Scientist: The target is CDP-archaeol synthase from the TACK group of archaea, possibly just one domain of it, and the binder is a nanobody.

Target sequence: MNLEPFIYEIWDSVYYILPSYAANAAPVIFGGGRPIDAGRIFRDGRPLLGPRKTYKGLVSGLLAGELVALAQRRPIEGFLLSLGAVLGDLVGSFIKRRLGWSPGAPLPIIDQLDFVAGALLMASFVSTPTTRQLIWILLVTPPIHLLTNFIAYLLKLKKEPW

Starting nanobody: EVQLVESGGGLVQPGRSLTLSCAASGFTVDYYVMGWYRQAPGKQRELVAAIGNYLTYYADSVKGRFTISRDNAKNSIYLQMNSLRPEDTALYYCARQRFFSIPDDADYWGQGTQVTVSS

Predicted structure:
């Protein structure tokens, strides 16, 4: 079995979404400070977004994603992918609070794919991945997201390995 | 219907260059991973180069010598072969890779163009 074409296909597909990966990862390092929801409580008695969704996280995510996009020579598309990732993550946090999940606790599908869904929605104004690229992005993103979170935990950037 | 037509093969001396072309019809080449494959006499067909949406792939035996490219206006792919060696002698095929390329799995092939590198 020759794995090189298979590995190449995965990389070519993931290359499309790299700005979103950077945008989703940067808040782990550079987040904190003032929460976006200003501590607001929703009608269900729980936080609107939670204390971990901060303005510093938002800004750092957009900057990191755009830096990757500039390196790929895709600044407009990469901006939309980064913005979508951040907004999708915010929507995912809102959903978790409505379902009673605590900030930082994992919800398997939402934690792994919320930013991807947001990224793809926003980028759809200028591009779409092929069906093959989309399937690879959906298959590979959860393992990559868990791995980067585990590495962040080992480096003491997070309290949870997820 | 899907068709792939290779051209540009021939007999060349070692150290010379050759450009292979593949004209595609029935689909748009920029939506697929396209590849050049070769088959030497008595050997299995092998992937030589591939071009996807963002990245290119080359077999170790041809890195630095061969270049794959795509012209979307002509719906064609090309293989620039430089510093040709006798071991590059093979029948060269253009192919459209299938979803999940394992093992070396393409859904459409051209008829091939012969490249012979000999003194």
């Amino acid at each position: 079995m020759n794995l090189e074409p298979f590995i190449y296909e995965i990389w070519d597909s993931v290359y499309y979404i790299l700005p979103s990966y950077a945008a989703n990862a940067a808040p782990v390092i550079f987040g904190g400070g003032r929460p976006i929801d200003a501590g607001r409580i929703f009608r269900d008695g729980r936080p609107l977004l939670g204390p971990r969704k901060t303005y510093k996280g938002l800004v750092s995510g957009l900057l990191a994603g755009e830096l990757v996009a500039l390196a790929q020579r895709r600044p407009i598309e990469g901006f939309l992918l980064s913005l979508g990732a951040v907004l999708g993550d915010l929507v995912g946090s809102f959903i978790k609070r409505r379902l009673g999940w605590s900030p930082g606790a994992p919800l398997p599908i939402i934690d792994q794919l919320d930013f991807v869904a947001g990224a793809l929605l926003m980028a759809s104004f200028v591009s779409t991945p092929t069906t093959r690229q989309l399937i690879w992005i959906l298959l590979v993103t959860p393992p990559i997201h868990l791995l980067t979170n585990f590495i962040a935990y080992l480096l003491k950037l997070k309290k949870e390995p997820w | 219907e899907v068709q792939l037509v290779e051209s540009g093969g021939g007999l060349v001396q070692p150290g010379r260059s050759l450009t292979l072309s593949c004209a595609a019809s029935g689909f748009t080449v920029d939506y697929y991973v396209m590849g050049w494959y070769r088959q030497a006499p008595g050997k299995q067909r092998e992937l030589v180069a591939a071009i996807g949406n963002y990245l290119t792939y080359y077999a170790d035996s041809v890195k630095g010598r061969f270049t794959i490219s795509r012209d979307n206006a002509k719906n064609s792919i090309y293989l620039q072969m430089n510093s040709l060696r006798p071991e590059d002698t093979a029948l060269y095929y253009c192919a459209r890779q299938r979803f999940f390329s394992i093992p070396d799995d393409a859904d459409y092939w051209g008829q091939g163009t012969q490249v012979t590198v000999s003194s």

Where do they meet?

Colleague: Mainly on two helical stretches of the target, Glu4 to Tyr16 and Thr131 to Leu139, which mix charged and hydrophobic side chains. Numbering is sequential along each chain, with no antibody scheme. The structures and binding changes alike are computed, not measured.

Scientist: Explain what mutating tyrosine 54 to phenylalanine and aspartate 105 to serine does to the nanobody's binding.

Colleague: It greatly impairs predicted binding. In the starting parent sequence, Tyr54 of CDR2 makes a backbone hydrogen bond to the target's Asp12 and rests against its Tyr15, Tyr16 and Arg74, while Asp105 of CDR3 has no lasting contact. The variant cannot be placed reliably. Phenylalanine keeps both ring and backbone, so those contacts don't explain the drop.

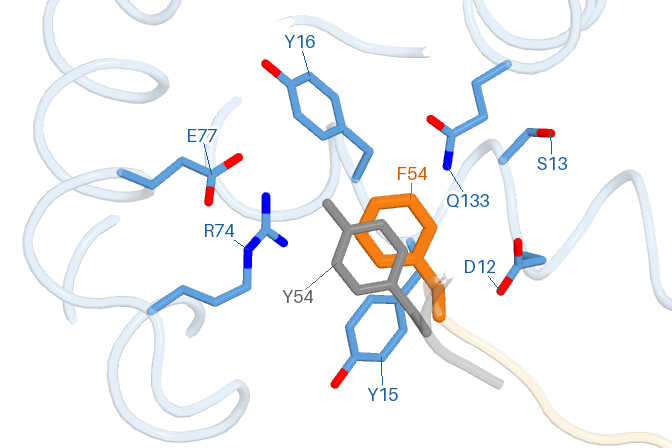
Tyrosine 54 to phenylalanine, overlaid on the parent pose, with the old side chain gray, the new one orange, and target residues including Asp12, Tyr15, Tyr16 and Arg74 blue. Here and below, any dashes link polar atoms that lie close in one sampled model; some don't hold up in repeat predictions, and the text doesn't count them.

Scientist: Would glycine 52 to tyrosine with serine 101 to isoleucine likely compromise the hold on the target?

Colleague: Yes, the predicted hold is far weaker. The binder's Gly52 and Ser101 make backbone hydrogen bonds to the target's Tyr8 and Glu9, respectively, and the variant has no dependable pose. A ring in place of glycine may crowd CDR2 away from the helix, though either mutation could be responsible.

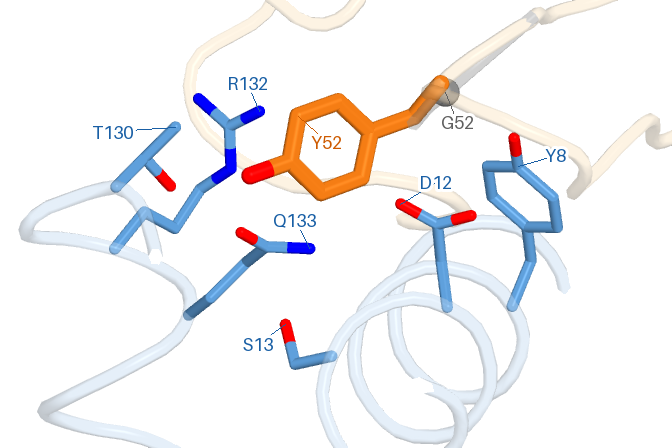
Glycine 52 to tyrosine, overlaid on the parent pose near the target's Tyr8, Asp12 and Arg132.

Scientist: Does isoleucine 51 to phenylalanine with phenylalanine 99 to glutamine improve binding?

Colleague: No, computed binding is much worse. The binder's Ile51 only grazes the target's Tyr8, but Phe99 in CDR3 lies against the target's Arg132 and Ile135. The new contacts are uncertain. Polar glutamine may cover that patch poorly, or the extra bulk at 51 may distort CDR2.

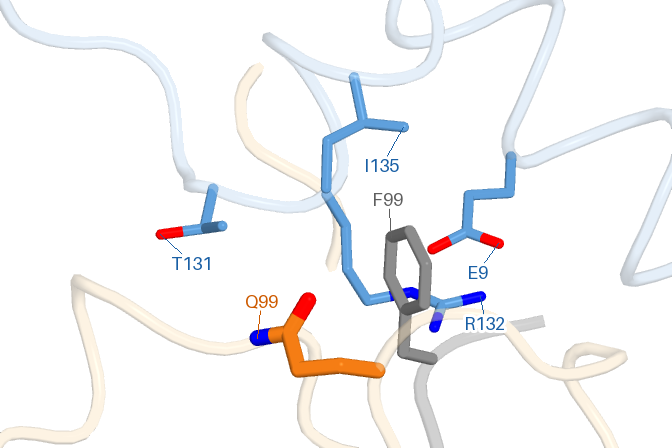
Phenylalanine 99 to glutamine, with the target's Glu9, Arg132 and Ile135.

Scientist: What does tyrosine 54 to phenylalanine do alongside proline 103 to aspartate?

Colleague: It enhances predicted binding, and both mutations enter the parent sequence. Phe54 keeps the tyrosine's contacts, so the hydroxyl looks dispensable. In CDR3, Pro103 has no steady partner, whereas Asp103 brushes the target's Asn2. The binder also gains packing from Val33 to the target's Tyr8, a backbone hydrogen bond from Phe100 to its Glu9, and a hydrogen bond from Asp104 to its Asn2. Removing proline may let CDR3 settle, but neither mutation can take the credit alone.

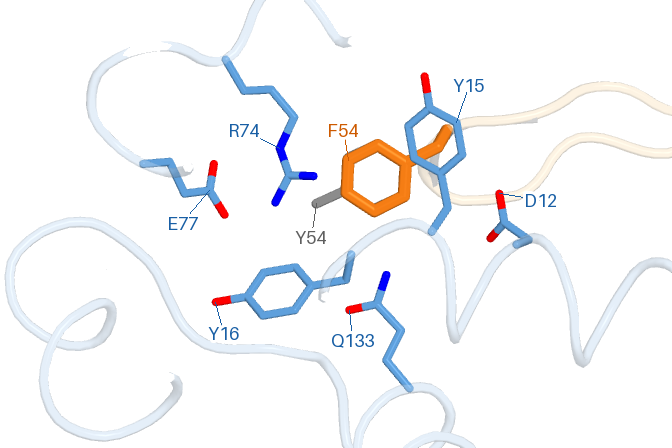
Tyrosine 54 to phenylalanine, with the target's Asp12, Tyr15, Tyr16 and Arg74.

Scientist: Would threonine 56 to tyrosine with aspartate 105 to serine loosen the hold?

Colleague: Yes, it is expected to loosen severely. The binder's Thr56 just reaches the target's Tyr8, and its Asp105 has no regular partner. No convincing arrangement emerges for the variant, and such sparse contacts don't tell us why.

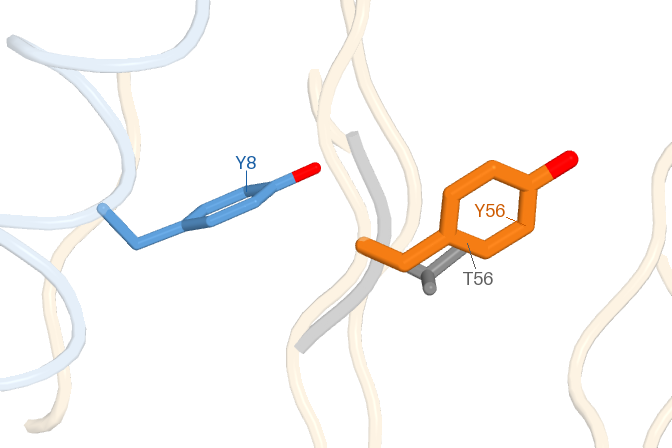
Threonine 56 to tyrosine, overlaid on the parent pose beside the target's Tyr8.

Scientist: Does phenylalanine 54 to glycine, on its own, improve binding?

Colleague: No, modelled binding is far worse. The mutation removes the ring that lies against the target's Tyr15, Tyr16 and Arg74, and the nanobody's placement becomes unreliable. Glycine could still offer a backbone hydrogen bond to the target's Asp12, so lost packing or a floppier loop is the likelier cause.

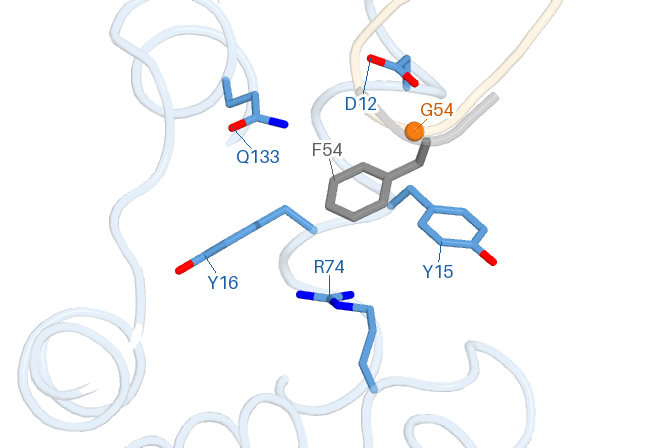
Phenylalanine 54 to glycine, overlaid on the parent pose near the target's Tyr15, Tyr16 and Arg74.

Scientist: Explain what threonine 56 to tyrosine with glutamine 97 to leucine does to binding.

Colleague: It strengthens computed binding, so both join the parent sequence. Tyr56 skims the target's Tyr8 just as threonine does, and Leu97 in CDR3 gives up glutamine's faint contact with the target's Pro5. The binder's Tyr57 now meets Pro5, but its Asp60 comes near the target's like-charged Glu4, and the binder-to-target contacts from Val33 to Tyr8 and Asp104 to Asn2 disappear. That mixed exchange doesn't clearly explain the gain.

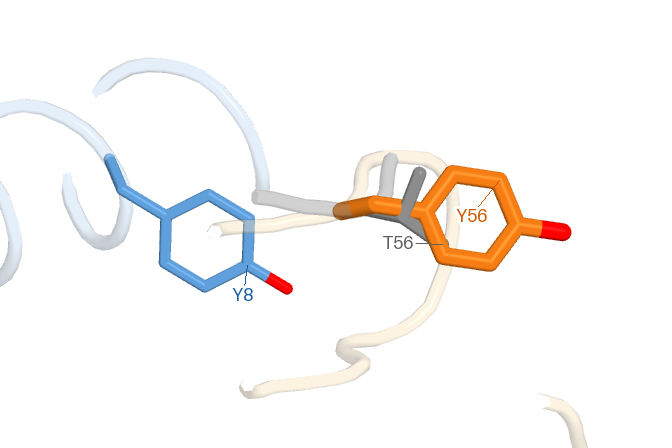
Threonine 56 to tyrosine, beside the target's Tyr8.

Scientist: Would leucine 55 to serine with isoleucine 102 to arginine likely compromise the hold?

Colleague: Yes, the predicted loss is large. Leu55 in CDR2 nestles among the target's Tyr8, Trp11, Asp12 and Tyr15, with backbone hydrogen bonds to Tyr8 and Asp12. Ile102 in CDR3 touches the target's Met1 and Phe6. The variant finds no clear pose, plausibly because small, polar serine and charged arginine are poor matches for these largely hydrophobic surfaces.

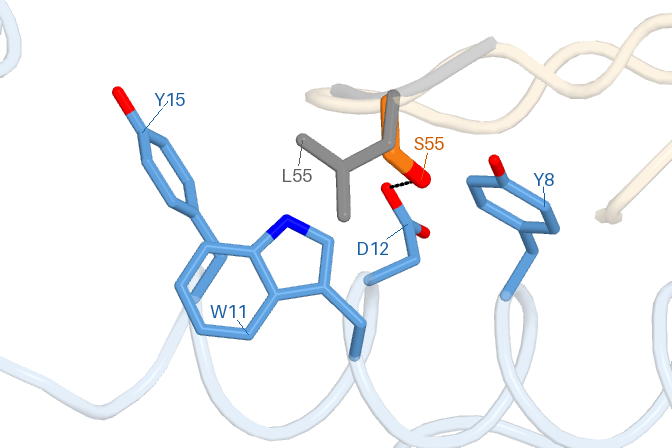
Leucine 55 to serine, with the target's Tyr8, Trp11, Asp12 and Tyr15.

Scientist: Does tyrosine 31 to aspartate with tyrosine 57 to aspartate improve binding?

Colleague: No, predicted binding falls sharply. Tyr31 in CDR1 leans on the target's Thr130 and hydrogen bonds to the backbone of its Thr131, while Tyr57 in CDR2 covers the target's Glu4, Pro5 and Tyr8. The variant's contacts are unresolved, but two rings are gone, and an aspartate at 57 could repel Glu4.

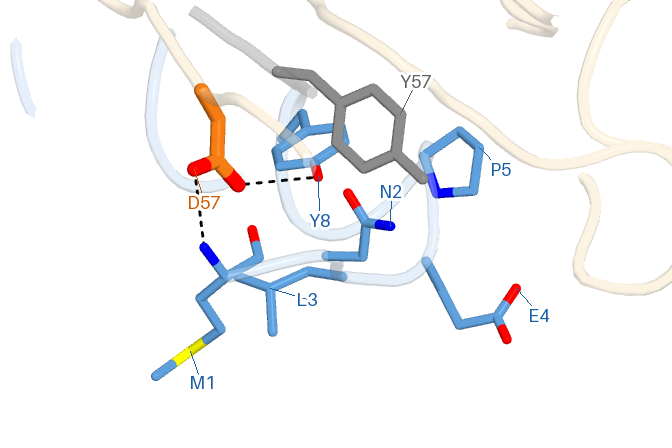
Tyrosine 57 to aspartate, with the target's Glu4, Pro5 and Tyr8.

Scientist: What do valine 33 to tyrosine and glycine 52 to tryptophan do to binding?

Colleague: They severely impair modelled binding. Val33 in CDR1 sits against the target's Arg132, and the binder's Gly52 bonds through the backbone to the target's Tyr8. With both enlarged, no trustworthy pose remains. Both variants with a ring at 52 fare badly, suggesting limited room, although each carries a second mutation.

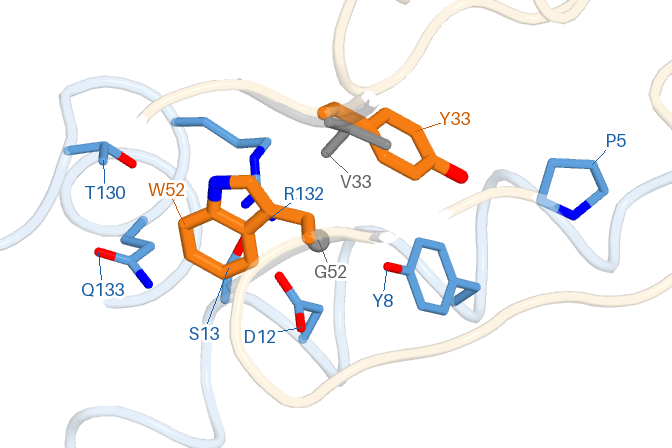
Glycine 52 to tryptophan and valine 33 to tyrosine, overlaid on the parent pose near the target's Tyr8, Asp12 and Arg132.

Scientist: Would tyrosine 57 to leucine with phenylalanine 99 to tryptophan weaken the hold?

Colleague: Yes, it is expected to weaken, and the nanobody sits differently. Leu57 keeps no steady contact where tyrosine covers the target's Glu4, Pro5 and Tyr8. The parent's Phe99 meets the target's Arg132, Ile135 and Trp136, but Trp99 lands on the target's Tyr15 and Arg74. The original fit seems to depend on shape as well as hydrophobicity.

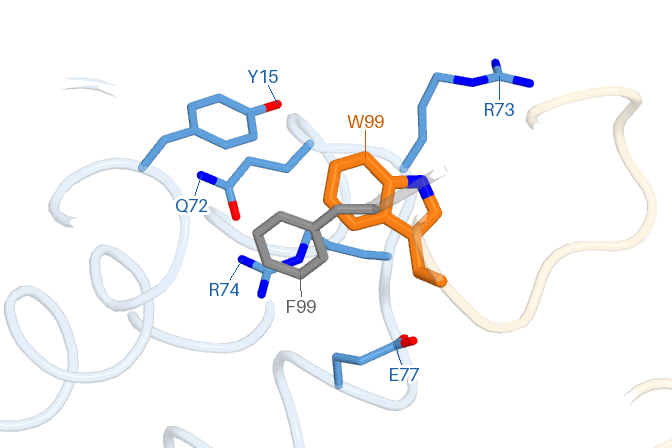
Phenylalanine 99 to tryptophan near the target's Tyr15 and Arg74, with the parent overlaid on the variant's pose.

Scientist: Does asparagine 53 to aspartate with aspartate 103 to tyrosine improve binding?

Colleague: No, computed binding is much poorer. Asn53 in CDR2 hydrogen bonds to the target's Arg132 and Gln133, presses against the latter, and makes a backbone bond to its Asp12. The binder's Asp103 has no stable contact in this parent. The variant's position is uncertain. Aspartate at 53 loses the amide's hydrogen bond donor and may repel Asp12, though the tyrosine could also interfere.

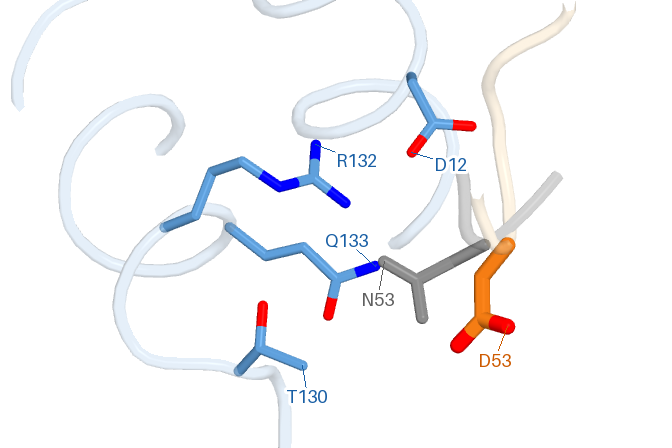
Asparagine 53 to aspartate, overlaid on the parent pose near the target's Asp12, Arg132 and Gln133.

Scientist: Explain what returning tyrosine 56 to threonine and mutating tyrosine 57 to lysine does.

Colleague: It impairs predicted binding. Position 56 grazes the target's Tyr8 either way. Lys57 keeps contact with Tyr8 and forms a salt bridge with the target's Glu4, which is no longer close to the binder's Asp60. However, the target's Pro5 loses its packing with both position 57 and framework Leu47, and the binder's Val33 shifts from the target's Arg132 to Tyr8. The charge pair may not repay the lost packing, though the reversion could contribute.

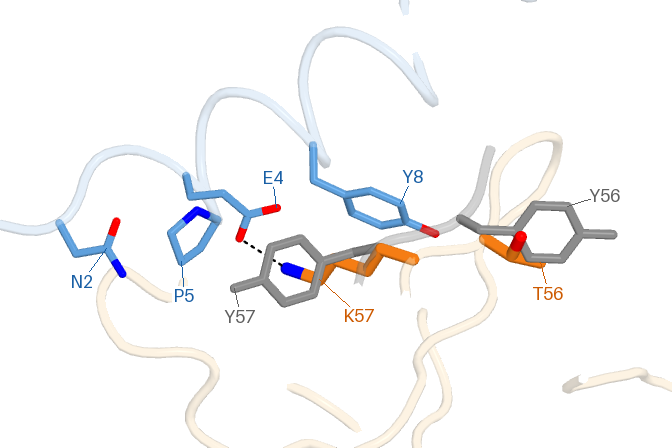
Tyrosine 57 to lysine and tyrosine 56 to threonine, with the target's Glu4, Pro5 and Tyr8.

Scientist: Would phenylalanine 99 to aspartate with serine 101 to glycine likely compromise the hold?

Colleague: Yes, the modelled hold suffers greatly. The binder's Phe99 spans the target's Arg132, Ile135 and Trp136, while its Ser101 now only brushes the target's Glu9. The variant has no reliable placement. Aspartate might pair with arginine but cannot replace a ring's hydrophobic surface, and glycine may slacken CDR3.

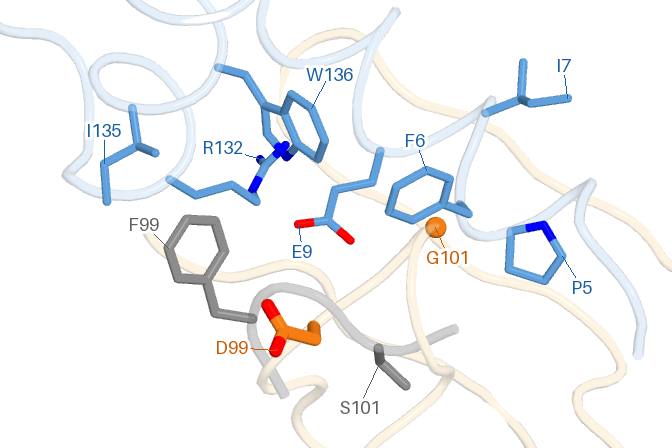
Phenylalanine 99 to aspartate and serine 101 to glycine, overlaid on the parent pose near the target's Glu9, Arg132, Ile135 and Trp136.

Scientist: Does aspartate 103 to glycine improve binding?

Colleague: Yes, predicted binding improves, and Gly103 enters the parent sequence. Aspartate has no consistent partner, and glycine only just reaches the target's Pro5, so contacts explain little. Perhaps CDR3 benefits from a more flexible turn, or from shedding negative charge near an acidic helix.

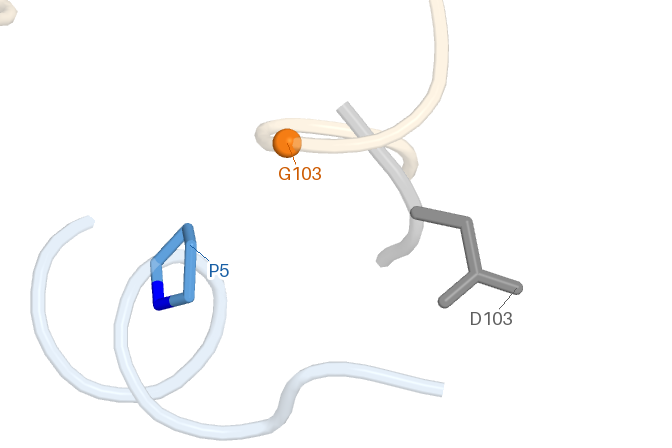
Aspartate 103 to glycine near the target's Pro5, with the parent overlaid on the variant's pose.

Scientist: What do tyrosine 57 to isoleucine and phenylalanine 100 to lysine do to binding?

Colleague: They sharply reduce computed binding. The binder's Tyr57 covers the target's Glu4, Pro5 and Tyr8. Phe100 in CDR3 lies on the target's Ile135, Trp136 and Leu139, with a backbone hydrogen bond to its Glu9. The new contacts can't be assigned, but lysine probably suits that greasy patch poorly, and isoleucine lacks tyrosine's reach.

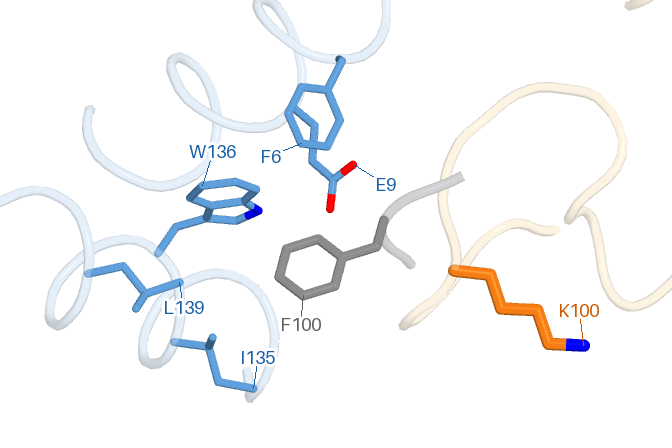
Phenylalanine 100 to lysine, overlaid on the parent pose near the target's Ile135, Trp136 and Leu139.

Scientist: Would aspartate 105 to serine alone compromise the hold?

Colleague: Unlikely; the predicted hold stays about the same, and the parent sequence keeps aspartate. Neither residue steadily touches the target. The large losses in earlier variants carrying this mutation may therefore depend on the surrounding sequence.

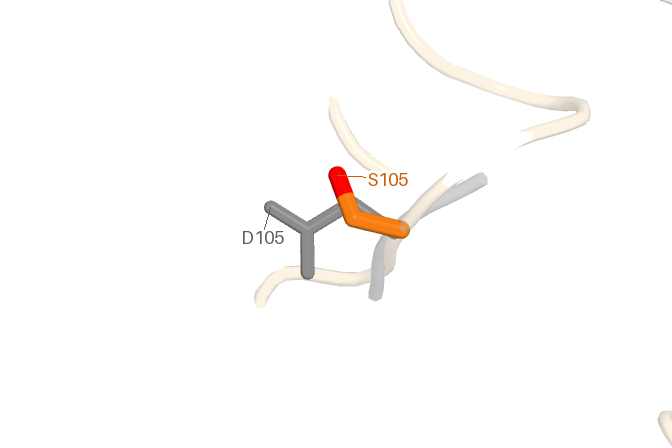
Aspartate 105 to serine, with no target residue close enough to be drawn.

Scientist: Which variant ranks highest overall?

Colleague: The one combining tyrosine 54 to phenylalanine, threonine 56 to tyrosine, glutamine 97 to leucine and proline 103 to glycine. Its predicted binding is far better than the starting nanobody's, with moderate confidence in the modelled interface.

Its sequence: EVQLVESGGGLVQPGRSLTLSCAASGFTVDYYVMGWYRQAPGKQRELVAAIGNFLYYYADSVKGRFTISRDNAKNSIYLQMNSLRPEDTALYYCARLRFFSIGDDADYWGQGTQVTVSS

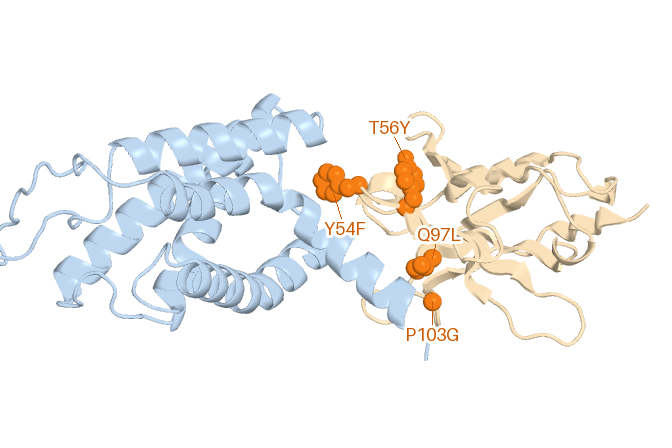
The whole final complex, with the target pale blue, the binder pale orange, and side chains that differ from the start as orange spheres.

Scientist: So what does this target want from a binder?

Colleague: The predictions favor a CDR2 that makes backbone hydrogen bonds to the target's Tyr8 and Asp12, with tiny Gly52, a neutral amide at 53, an aromatic ring at 54, hydrophobic Leu55, and Tyr57 over the target's Glu4, Pro5 and Tyr8. In CDR3, they favor Phe99 and Phe100 against the target's Arg132, Ile135, Trp136 and Leu139, with glycine at 103. The binder's Tyr31, Val33 and Leu47 add supporting contacts.

They disfavor bulk at 52, stripping the ring from 54, and replacing the main packing residues with polar or charged ones, even where a salt bridge forms. Most of these preferences are inferred from paired mutations; only the ring at 54 and the glycine at 103 are supported by single ones.